Side-chain swaps in an antibody against a Streptomyces LexA-type domain

The starting design is an antibody Fv, modelled with loops from both chains resting on its target, a LexA repressor DNA-binding domain-containing protein from Streptomyces. Computation, not measurement, supplies every structure and decides whether a swap strengthens binding, weakens it or leaves it alone.

Target sequence: MRDLTDRQRRILAAIRSHIAKTGDAPTVREIGAAVGLSSSSSVLYQLRQPEEAGILTRSRYRTWSVRWA

Starting design: VH: EVQLVESGAEVKKPGASVKVSCKASGYTSTYGTTHWVRQAPGQRLEWMGWILPKYDLTKYSQKFQDRVTITRDTSASTAYMELSSLRSEDTAIYYCARLEFRSVYTGGRRRVEETWYWGQGTLVTVSS VL: QSALTQPASVSGSPGQSITISCTGTSSDVGYGDFVSWFQQHPGKAPKLMLYDASNRASGVSSRFSGSKSGNTASLTISGLQAEDEADYYCSSQTRNETRVFGGGTKLTVL

Here is the predicted structure of the unmutated complex.
């Protein structure tokens, strides 16, 4: 499997940080704000590879979580 | 197919430390995590922590965080769990378990499959 | 950190169906659909039966099914067979990237 890009790693870090700070998984919009992507489709495009690798999944209420545990 | 082989059984005195190894063969997932789970005789499974070897990232159970250290040697495909300040209640079988995900395609649809590979378990006995 | 709540034991006769519950909190079972179920025969390592609350692991009989609502997940075994006699554990990741197991349920086939 191909390694994640720097942008994808920043997205994972932003998701983990958001959950650590708020207790809730972030929405696509919240992820975009954290990493400087203005459109939902740009964020979703970056989420595809991590999701396919199983590191990341869609949670309830259109939010995104890591699944390492 | 991943196989996990743990180091042999250990007998320890109270106050000592133990370090159990978990060697993986057939390693296929870059982002899989290695977990340590123990089971005292006749008792429930108890999660201790995990390591993600790719990034040397760890998480620990609150119960064990002050006494457990999980490490890895990526060149040997091996994870280690060290438990310090042993007590008689630490007598248990210590399992390593590898959590992996893979995409599975059936009928043109993609699904992410969860897979667990378990070591054979390492008995650690703590007695005076 | 508290174990997920499971009944201590459940019994059933061959051919019947049984259900094992697994209750946690909004921080684990209720956080997402990250519930897995493990079967453990005496002296053996656990074996994954279900993941993501309702998906069967590879090679697992269709007699095993699962569901989740709120903070409670359920494992159902239909067409009960003698080899199903084992301990069953639910497990969930938490919002804090940790994992918690249930207390375990001993299934007896009478």
């Amino acid at each position: 499997m191909r390694d994640l890009t720097d942008r994808q790693r920043r997205i994972l870090a932003a998701i983990r940080s958001h959950i650590a700070k708020t207790g809730d998984a972030p929405t696509v919009r919240e992820i975009g704000a954290a990493v400087g992507l203005s459109s939902s489709s740009s964020v979703l495009y970056q989420l595809r590879q991590p999701e396919e690798a199983g590191i990341l999944t869609r949670s309830r209420y259109r939010t995104w979580s890591v699944r390492w545990a | 197919e991943v196989q996990l082989v743990e180091s042999g059984a250990e007998v320890k005195k109270p106050g000592a430390s133990v370090k159990v190894s978990c060697k993986a063969s057939g390693y296929t997932s870059t982002y899989g995590t290695t977990h340590w789970v123990r089971q005292a005789p006749g008792q429930r499974l108890e999660w201790m922590g995990w390591i993600l070897p790719k990034y040397d990232l760890t998480k620990y159970s609150q119960k064990f965080q002050d006494r457990v250290t999980i490490t890895r040697d990526t060149s040997a495909s091996t994870a280690y769990m060290e438990l310090s300040s042993l007590r008689s209640e630490d007598t248990a079988i210590y399992y390593c378990a590898r959590l992996e995900f893979r995409s599975v395609y059936t009928g043109g649809r993609r699904r992410v499959e969860e897979t667990w590979y378990w070591g054979q378990g390492t008995l650690v006995t703590v007695s005076s | 950190q508290s174990a997920l709540t499971q009944p201590a034991s459940v019994s059933g006769s061959p051919g019947q169906s049984i259900t094992i519950s697994c209750t946690g909190t909004s921080s684990d079972v209720g956080y997402g659909d990250f519930v897995s179920w493990f079967q453990q025969h005496p002296g053996k390592a656990p074996k994954l039966m279900l993941y993501d609350a309702s998906n069967r692991a590879s090679g697992v009989s269709s007699r095993f099914s699962g569901s989740k609502s709120g903070n409670t997940a359920s494992l159902t075994i239909s067409g009960l067979q003698a080899e199903d006699e084992a301990d069953y554990y639910c497990s969930s990741q938490t919002r804090n990237e940790t994992r918690v197991f249930g207390g375990g349920t001993k299934l007896t086939v009478l």

Numbering runs sequentially along each chain rather than by an antibody scheme. Antibody residues are marked heavy or light, and all others belong to the target.

Heavy CDR1 and CDR2 meet the target's N-terminus and its C-terminal Trp68 and Ala69, while heavy CDR3 lies against Glu52, Gly54 and Arg67. The light chain also meets the C-terminal stretch and forms salt bridges with Arg16, Asp24, Arg60 and Arg67. Each mutant is made from, and compared with, the best design so far, called the parent.

What does heavy F101W do in CDR3? It brings a predicted loss, so the parent stays. The phenylalanine rests against Gly54 and Arg67, and tryptophan keeps both while reaching Ile55 and Trp68. The added contacts do not explain the loss, though the larger ring may fit less comfortably.

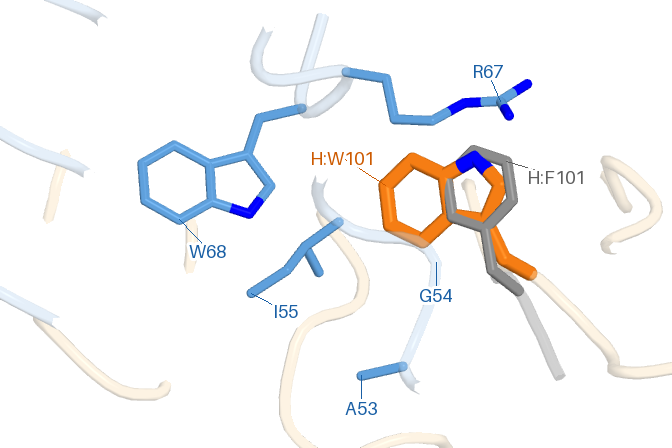
Heavy F101W, with the old side chain gray, the new one orange, and target residues including Gly54, Ile55, Arg67 and Trp68 blue. In every panel, a dashed line is a polar contact in that particular model; the discussion ignores those that don't recur across predictions.

How do heavy Y55H in CDR2 and heavy V112I in CDR3 fare together? The pair is a predicted loss and is dropped. Histidine only grazes Arg9, where tyrosine had packed, while isoleucine settles against Gly54, which valine had merely brushed. Weaker packing on Arg9 may outweigh the new contact, but the swaps are not tested separately.

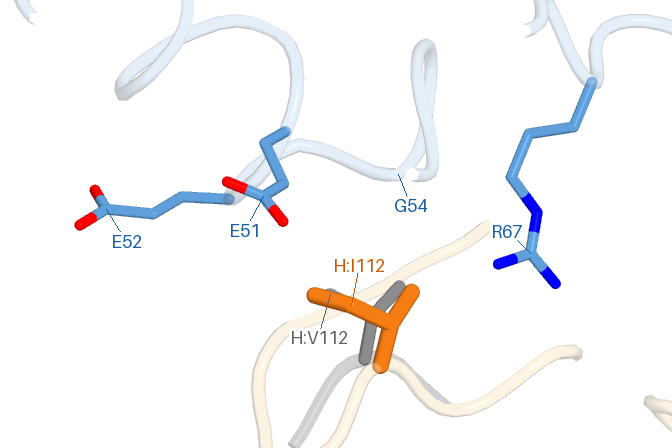
Heavy V112I beside target Glu51, Glu52, Gly54 and Arg67.

Light E97D shortens an acidic CDR3 side chain by one carbon; what follows? A large predicted loss follows, and glutamate stays. Aspartate preserves the packing and salt bridge with Arg16. However, light Gln93 loses its packing on Arg67 and its hydrogen bond to the Ala69 backbone, and light Arg95 loses its bond to the Gly23 backbone. Perhaps the loop shifts to let the shorter acid reach its partner.

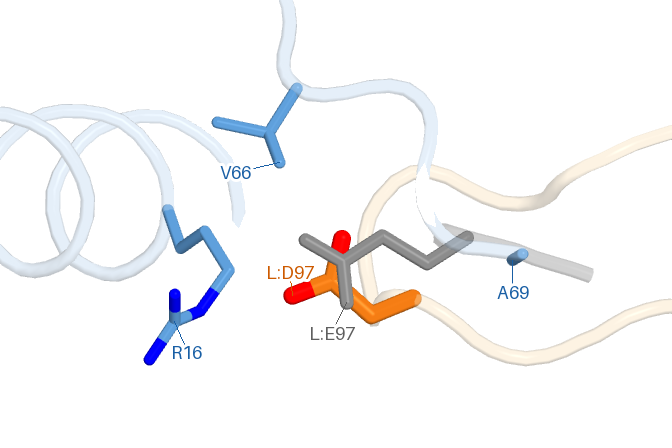
Light E97D with target Arg16, Val66 and Ala69.

What comes of pairing heavy Y31L in CDR1 with heavy S103Y in CDR3? The mutant shows a predicted loss and is set aside. Leucine still meets Leu4 and Ile55, but lacks the original tyrosine's contact with Met1 and its hydrogen bond to the Leu4 backbone. At heavy 103, packing against Glu52 replaces a bond to its backbone. Either missing bond could contribute.

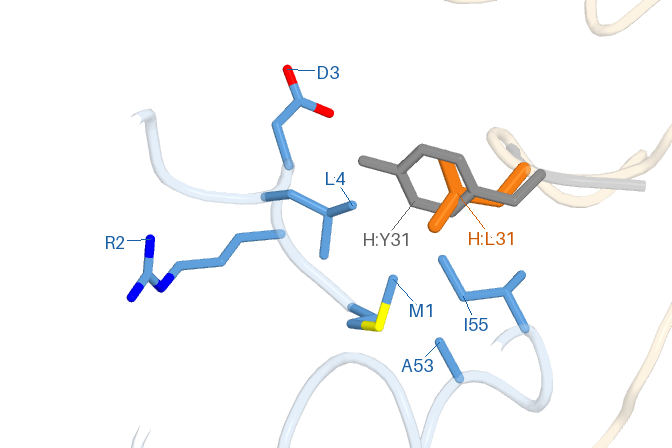
Heavy Y31L near target Met1, Leu4 and Ile55.

Does light R95S, in CDR3, alter predicted binding? It leaves it about level, and the parent is retained. Arginine forms a salt bridge with Asp24, lies against Gly23 and bonds to its backbone, whereas serine just skims Ile19 and Gly23. Those polar interactions may be worth little more than the water contacts they displace.

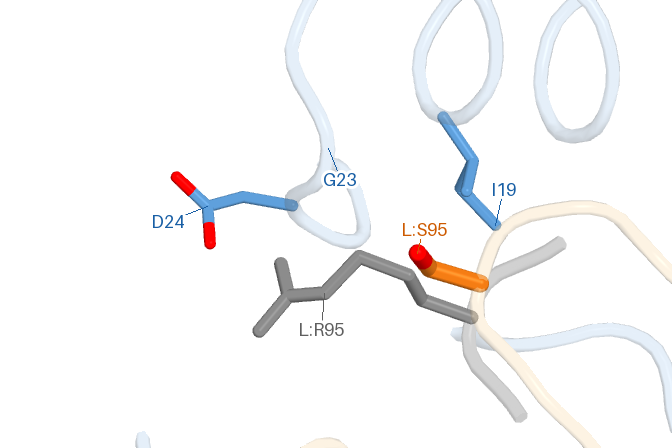
Light R95S with target Ile19, Gly23 and Asp24.

And heavy K59R, in CDR2? The prediction is essentially unchanged, so lysine remains. Lysine hardly reaches Arg16, while arginine puts its positive charge close to it. Any repulsion seems too weak to matter.

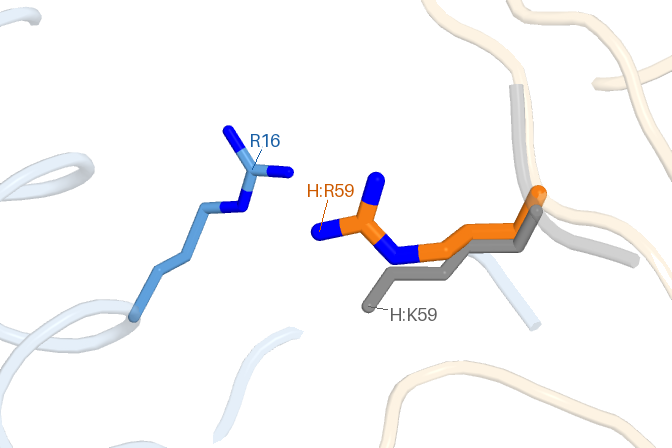
Heavy K59R next to target Arg16.

What happens when heavy T30K puts a positive charge in CDR1? There is a predicted gain, and this mutant becomes the parent. Threonine has only glancing contact with Met1 and Asp3. The longer lysine forms a salt bridge with Asp3 and a hydrogen bond to the Met1 backbone, which plausibly accounts for the improvement.

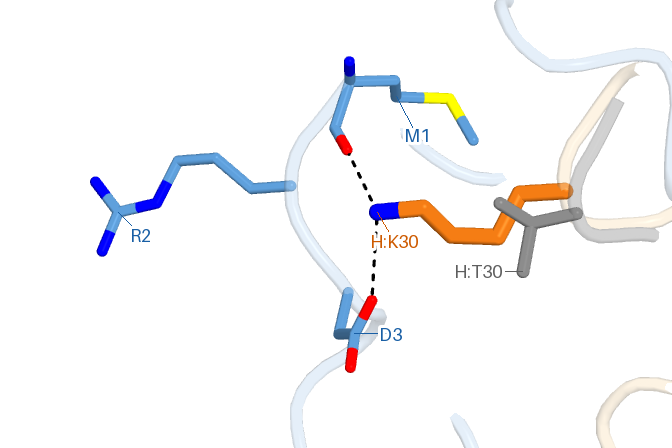
Heavy T30K with target Met1, Arg2 and Asp3.

How does this parent respond to heavy Y31L plus heavy L57Y in CDR2? It suffers a predicted loss, and neither swap is kept. Leucine at heavy 31 preserves packing with Met1, Leu4 and Ile55, but its side chain cannot hydrogen bond to Leu4. Tyrosine at heavy 57 contacts Trp68, as its predecessor did. The missing bond is a suspect, though an uncertain one, since heavy Tyr55 picks up its own bond to the Leu4 backbone.

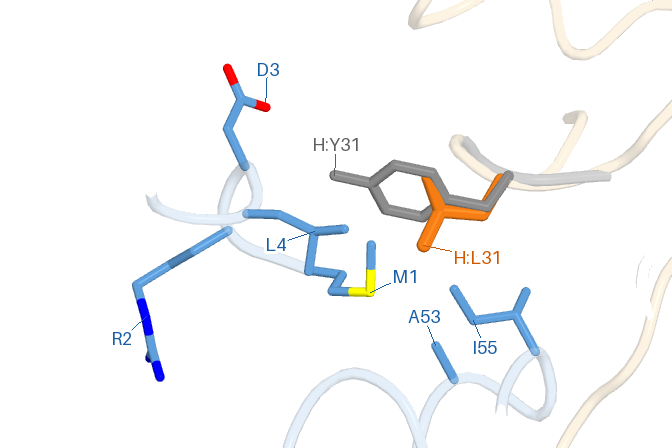
Heavy Y31L among target Met1, Asp3, Leu4 and Ile55.

What about heavy Y31D alone? The predicted loss is large, and tyrosine stays. Aspartate touches Met1 but gives up Leu4 and Ile55, and neighbouring heavy Lys30 loses its hydrogen bond and salt bridge. A short acid probably suits neither the hydrophobic patch nor the nearby negative charge of Asp3.

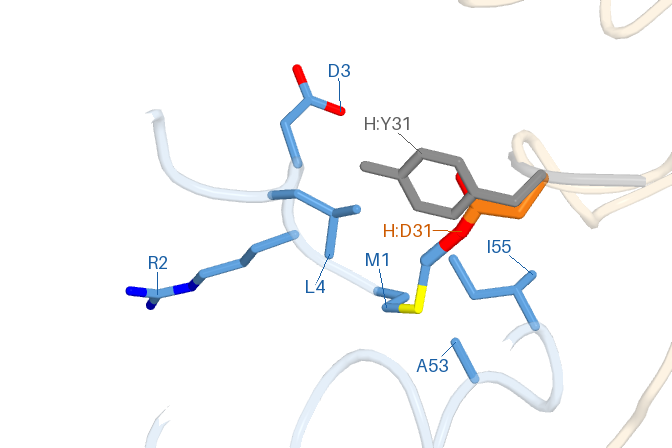
Heavy Y31D with target Met1, Asp3, Leu4 and Ile55.

Where do heavy L57W and heavy S103T lead? They yield a predicted gain, and both pass into the parent. Leucine at heavy 57 meets only Trp68, whereas tryptophan also spans to Leu12 and Arg16 on a target helix. Threonine preserves serine's bond to the Glu52 backbone, and heavy Leu99 and light Glu97 now press against Trp68. The broad indole ring is a tempting explanation, but the credit belongs to the pair.

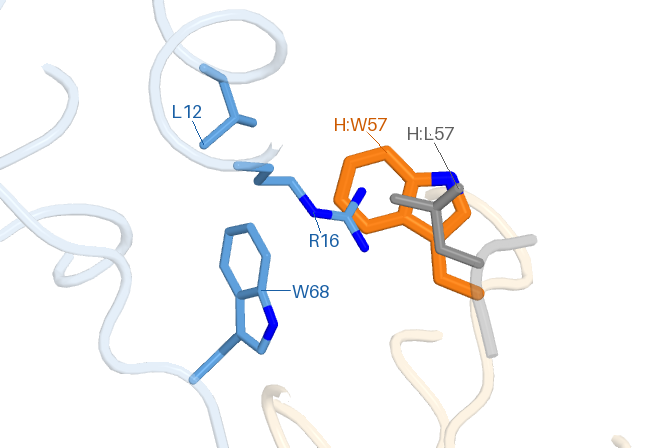
Heavy L57W with target Leu12, Arg16 and Trp68.

What is the effect of heavy L52F in CDR2? It produces a predicted gain and is carried forward. Both side chains lie against Trp68, so the contact changes are elsewhere. Heavy Trp57 reaches Ala13, the heavy Thr58 backbone bonds to Arg16, and heavy Lys30 packs against Asp3, although hydrogen bonds to Met1 and Gly23 disappear. An aromatic neighbour for Trp68 may seat the whole loop better.

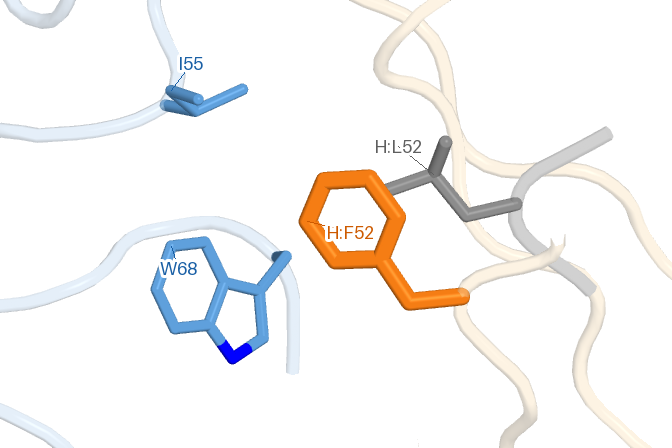
Heavy L52F beside target Ile55 and Trp68.

How does light R99Q, in CDR3, turn out? A large predicted loss rules it out. Arginine hydrogen bonds to the backbone of Ala69, while glutamine simply rests against that residue, and light Gln93 also loses its hold on Arg67. Because Ala69 ends the modelled chain, a positive side chain may suit its terminal carboxylate, a feature that would be absent if the full protein continues.

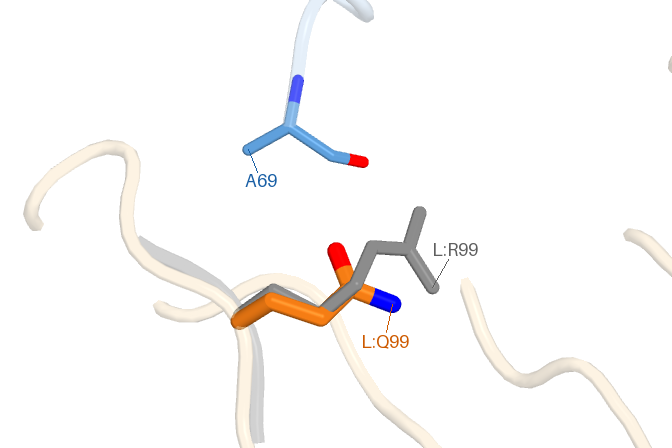
Light R99Q at target Ala69.

Suppose heavy T33M in CDR1 accompanies heavy W57Y; what then? The result is a large predicted loss, and the parent stands. Methionine keeps threonine's packing on Trp68 but loses the bond to its backbone. Tyrosine also keeps Trp68, yet lets go of Leu12, Ala13 and Arg16, and the bond from heavy Thr58 to Arg16 vanishes. Either swap, or both, could be responsible.

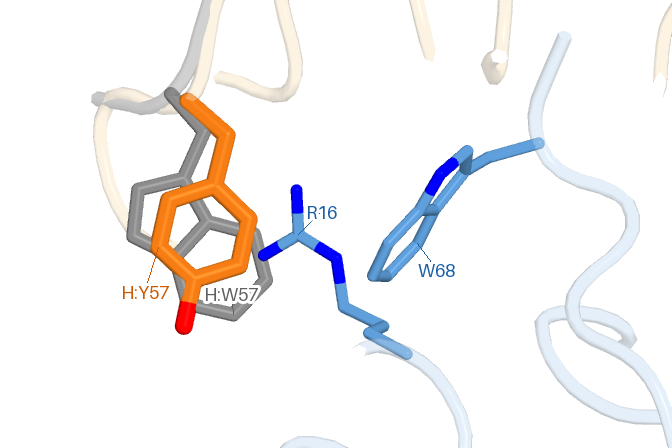
Heavy W57Y with target Arg16 and Trp68, the parent overlaid on the mutant's pose.

What does heavy W50M, in CDR2, bring? It registers a predicted loss and is not adopted. Methionine contacts Trp68 and Ala69 as tryptophan does, but heavy His35 loses its bond to the Trp68 backbone and heavy Trp57 slips off Ala13. The rigid ring may help position its neighbours in a way a flexible side chain cannot.

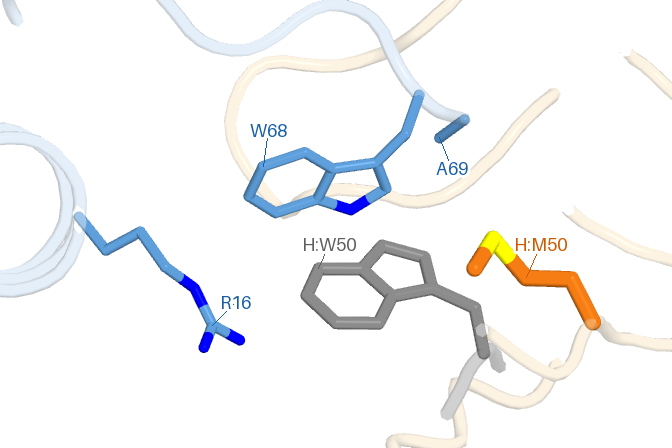
Heavy W50M with target Arg16, Trp68 and Ala69.

How does a mutant with heavy W57L and light E97N compare? It shows a large predicted loss and is discarded. In the parent, both positions contact Arg16 and Trp68. The mutant cannot be placed reliably on the target, so its contacts offer no explanation. Removing a broad ring and a negative charge from around Arg16 may undermine that shared site.

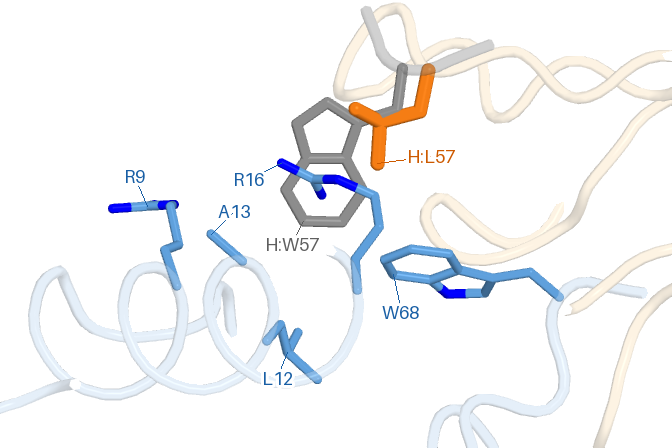
Heavy W57L with target Leu12, Ala13, Arg16 and Trp68.

The best design overall carries heavy T30K, L52F, L57W and S103T with an unchanged light chain. It shows a large predicted gain over the start, and its interface is modelled with confidence.

Final design: VH: EVQLVESGAEVKKPGASVKVSCKASGYTSKYGTTHWVRQAPGQRLEWMGWIFPKYDWTKYSQKFQDRVTITRDTSASTAYMELSSLRSEDTAIYYCARLEFRTVYTGGRRRVEETWYWGQGTLVTVSS VL: QSALTQPASVSGSPGQSITISCTGTSSDVGYGDFVSWFQQHPGKAPKLMLYDASNRASGVSSRFSGSKSGNTASLTISGLQAEDEADYYCSSQTRNETRVFGGGTKLTVL

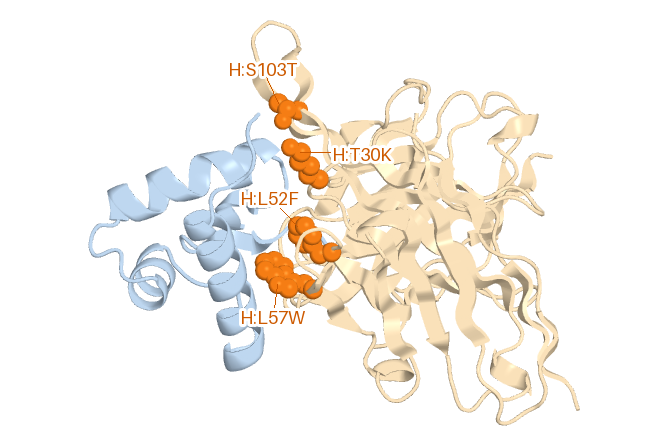
The final complex, with the target pale blue, the antibody pale orange, and side chains that differ from the start as orange spheres.

The predictions favor a binder that surrounds Trp68 with aromatic side chains: tryptophan at heavy 50, phenylalanine at heavy 52, and tryptophan at heavy 57, which also reaches the helix bearing Arg16, though it is only tested in paired swaps. They favor glutamate at light 97 for Arg16 and arginine at light 99 for Ala69. At the target's N-terminus, they prefer lysine at heavy 30 opposite Asp3 and tyrosine at heavy 31 against Leu4 and Ile55. The best design also keeps small hydroxyl side chains at heavy 33 and 103, bonded to the target's backbone.

Light 95 and heavy 59 tolerate the swaps tried. The predictions argue against an acid at heavy 31, a shorter side chain at light 97, glutamine at light 99, methionine at heavy 50 and a larger ring at heavy 101. Even a swap that keeps its own contacts can bring a predicted loss, so its neighbours' contacts deserve equal attention.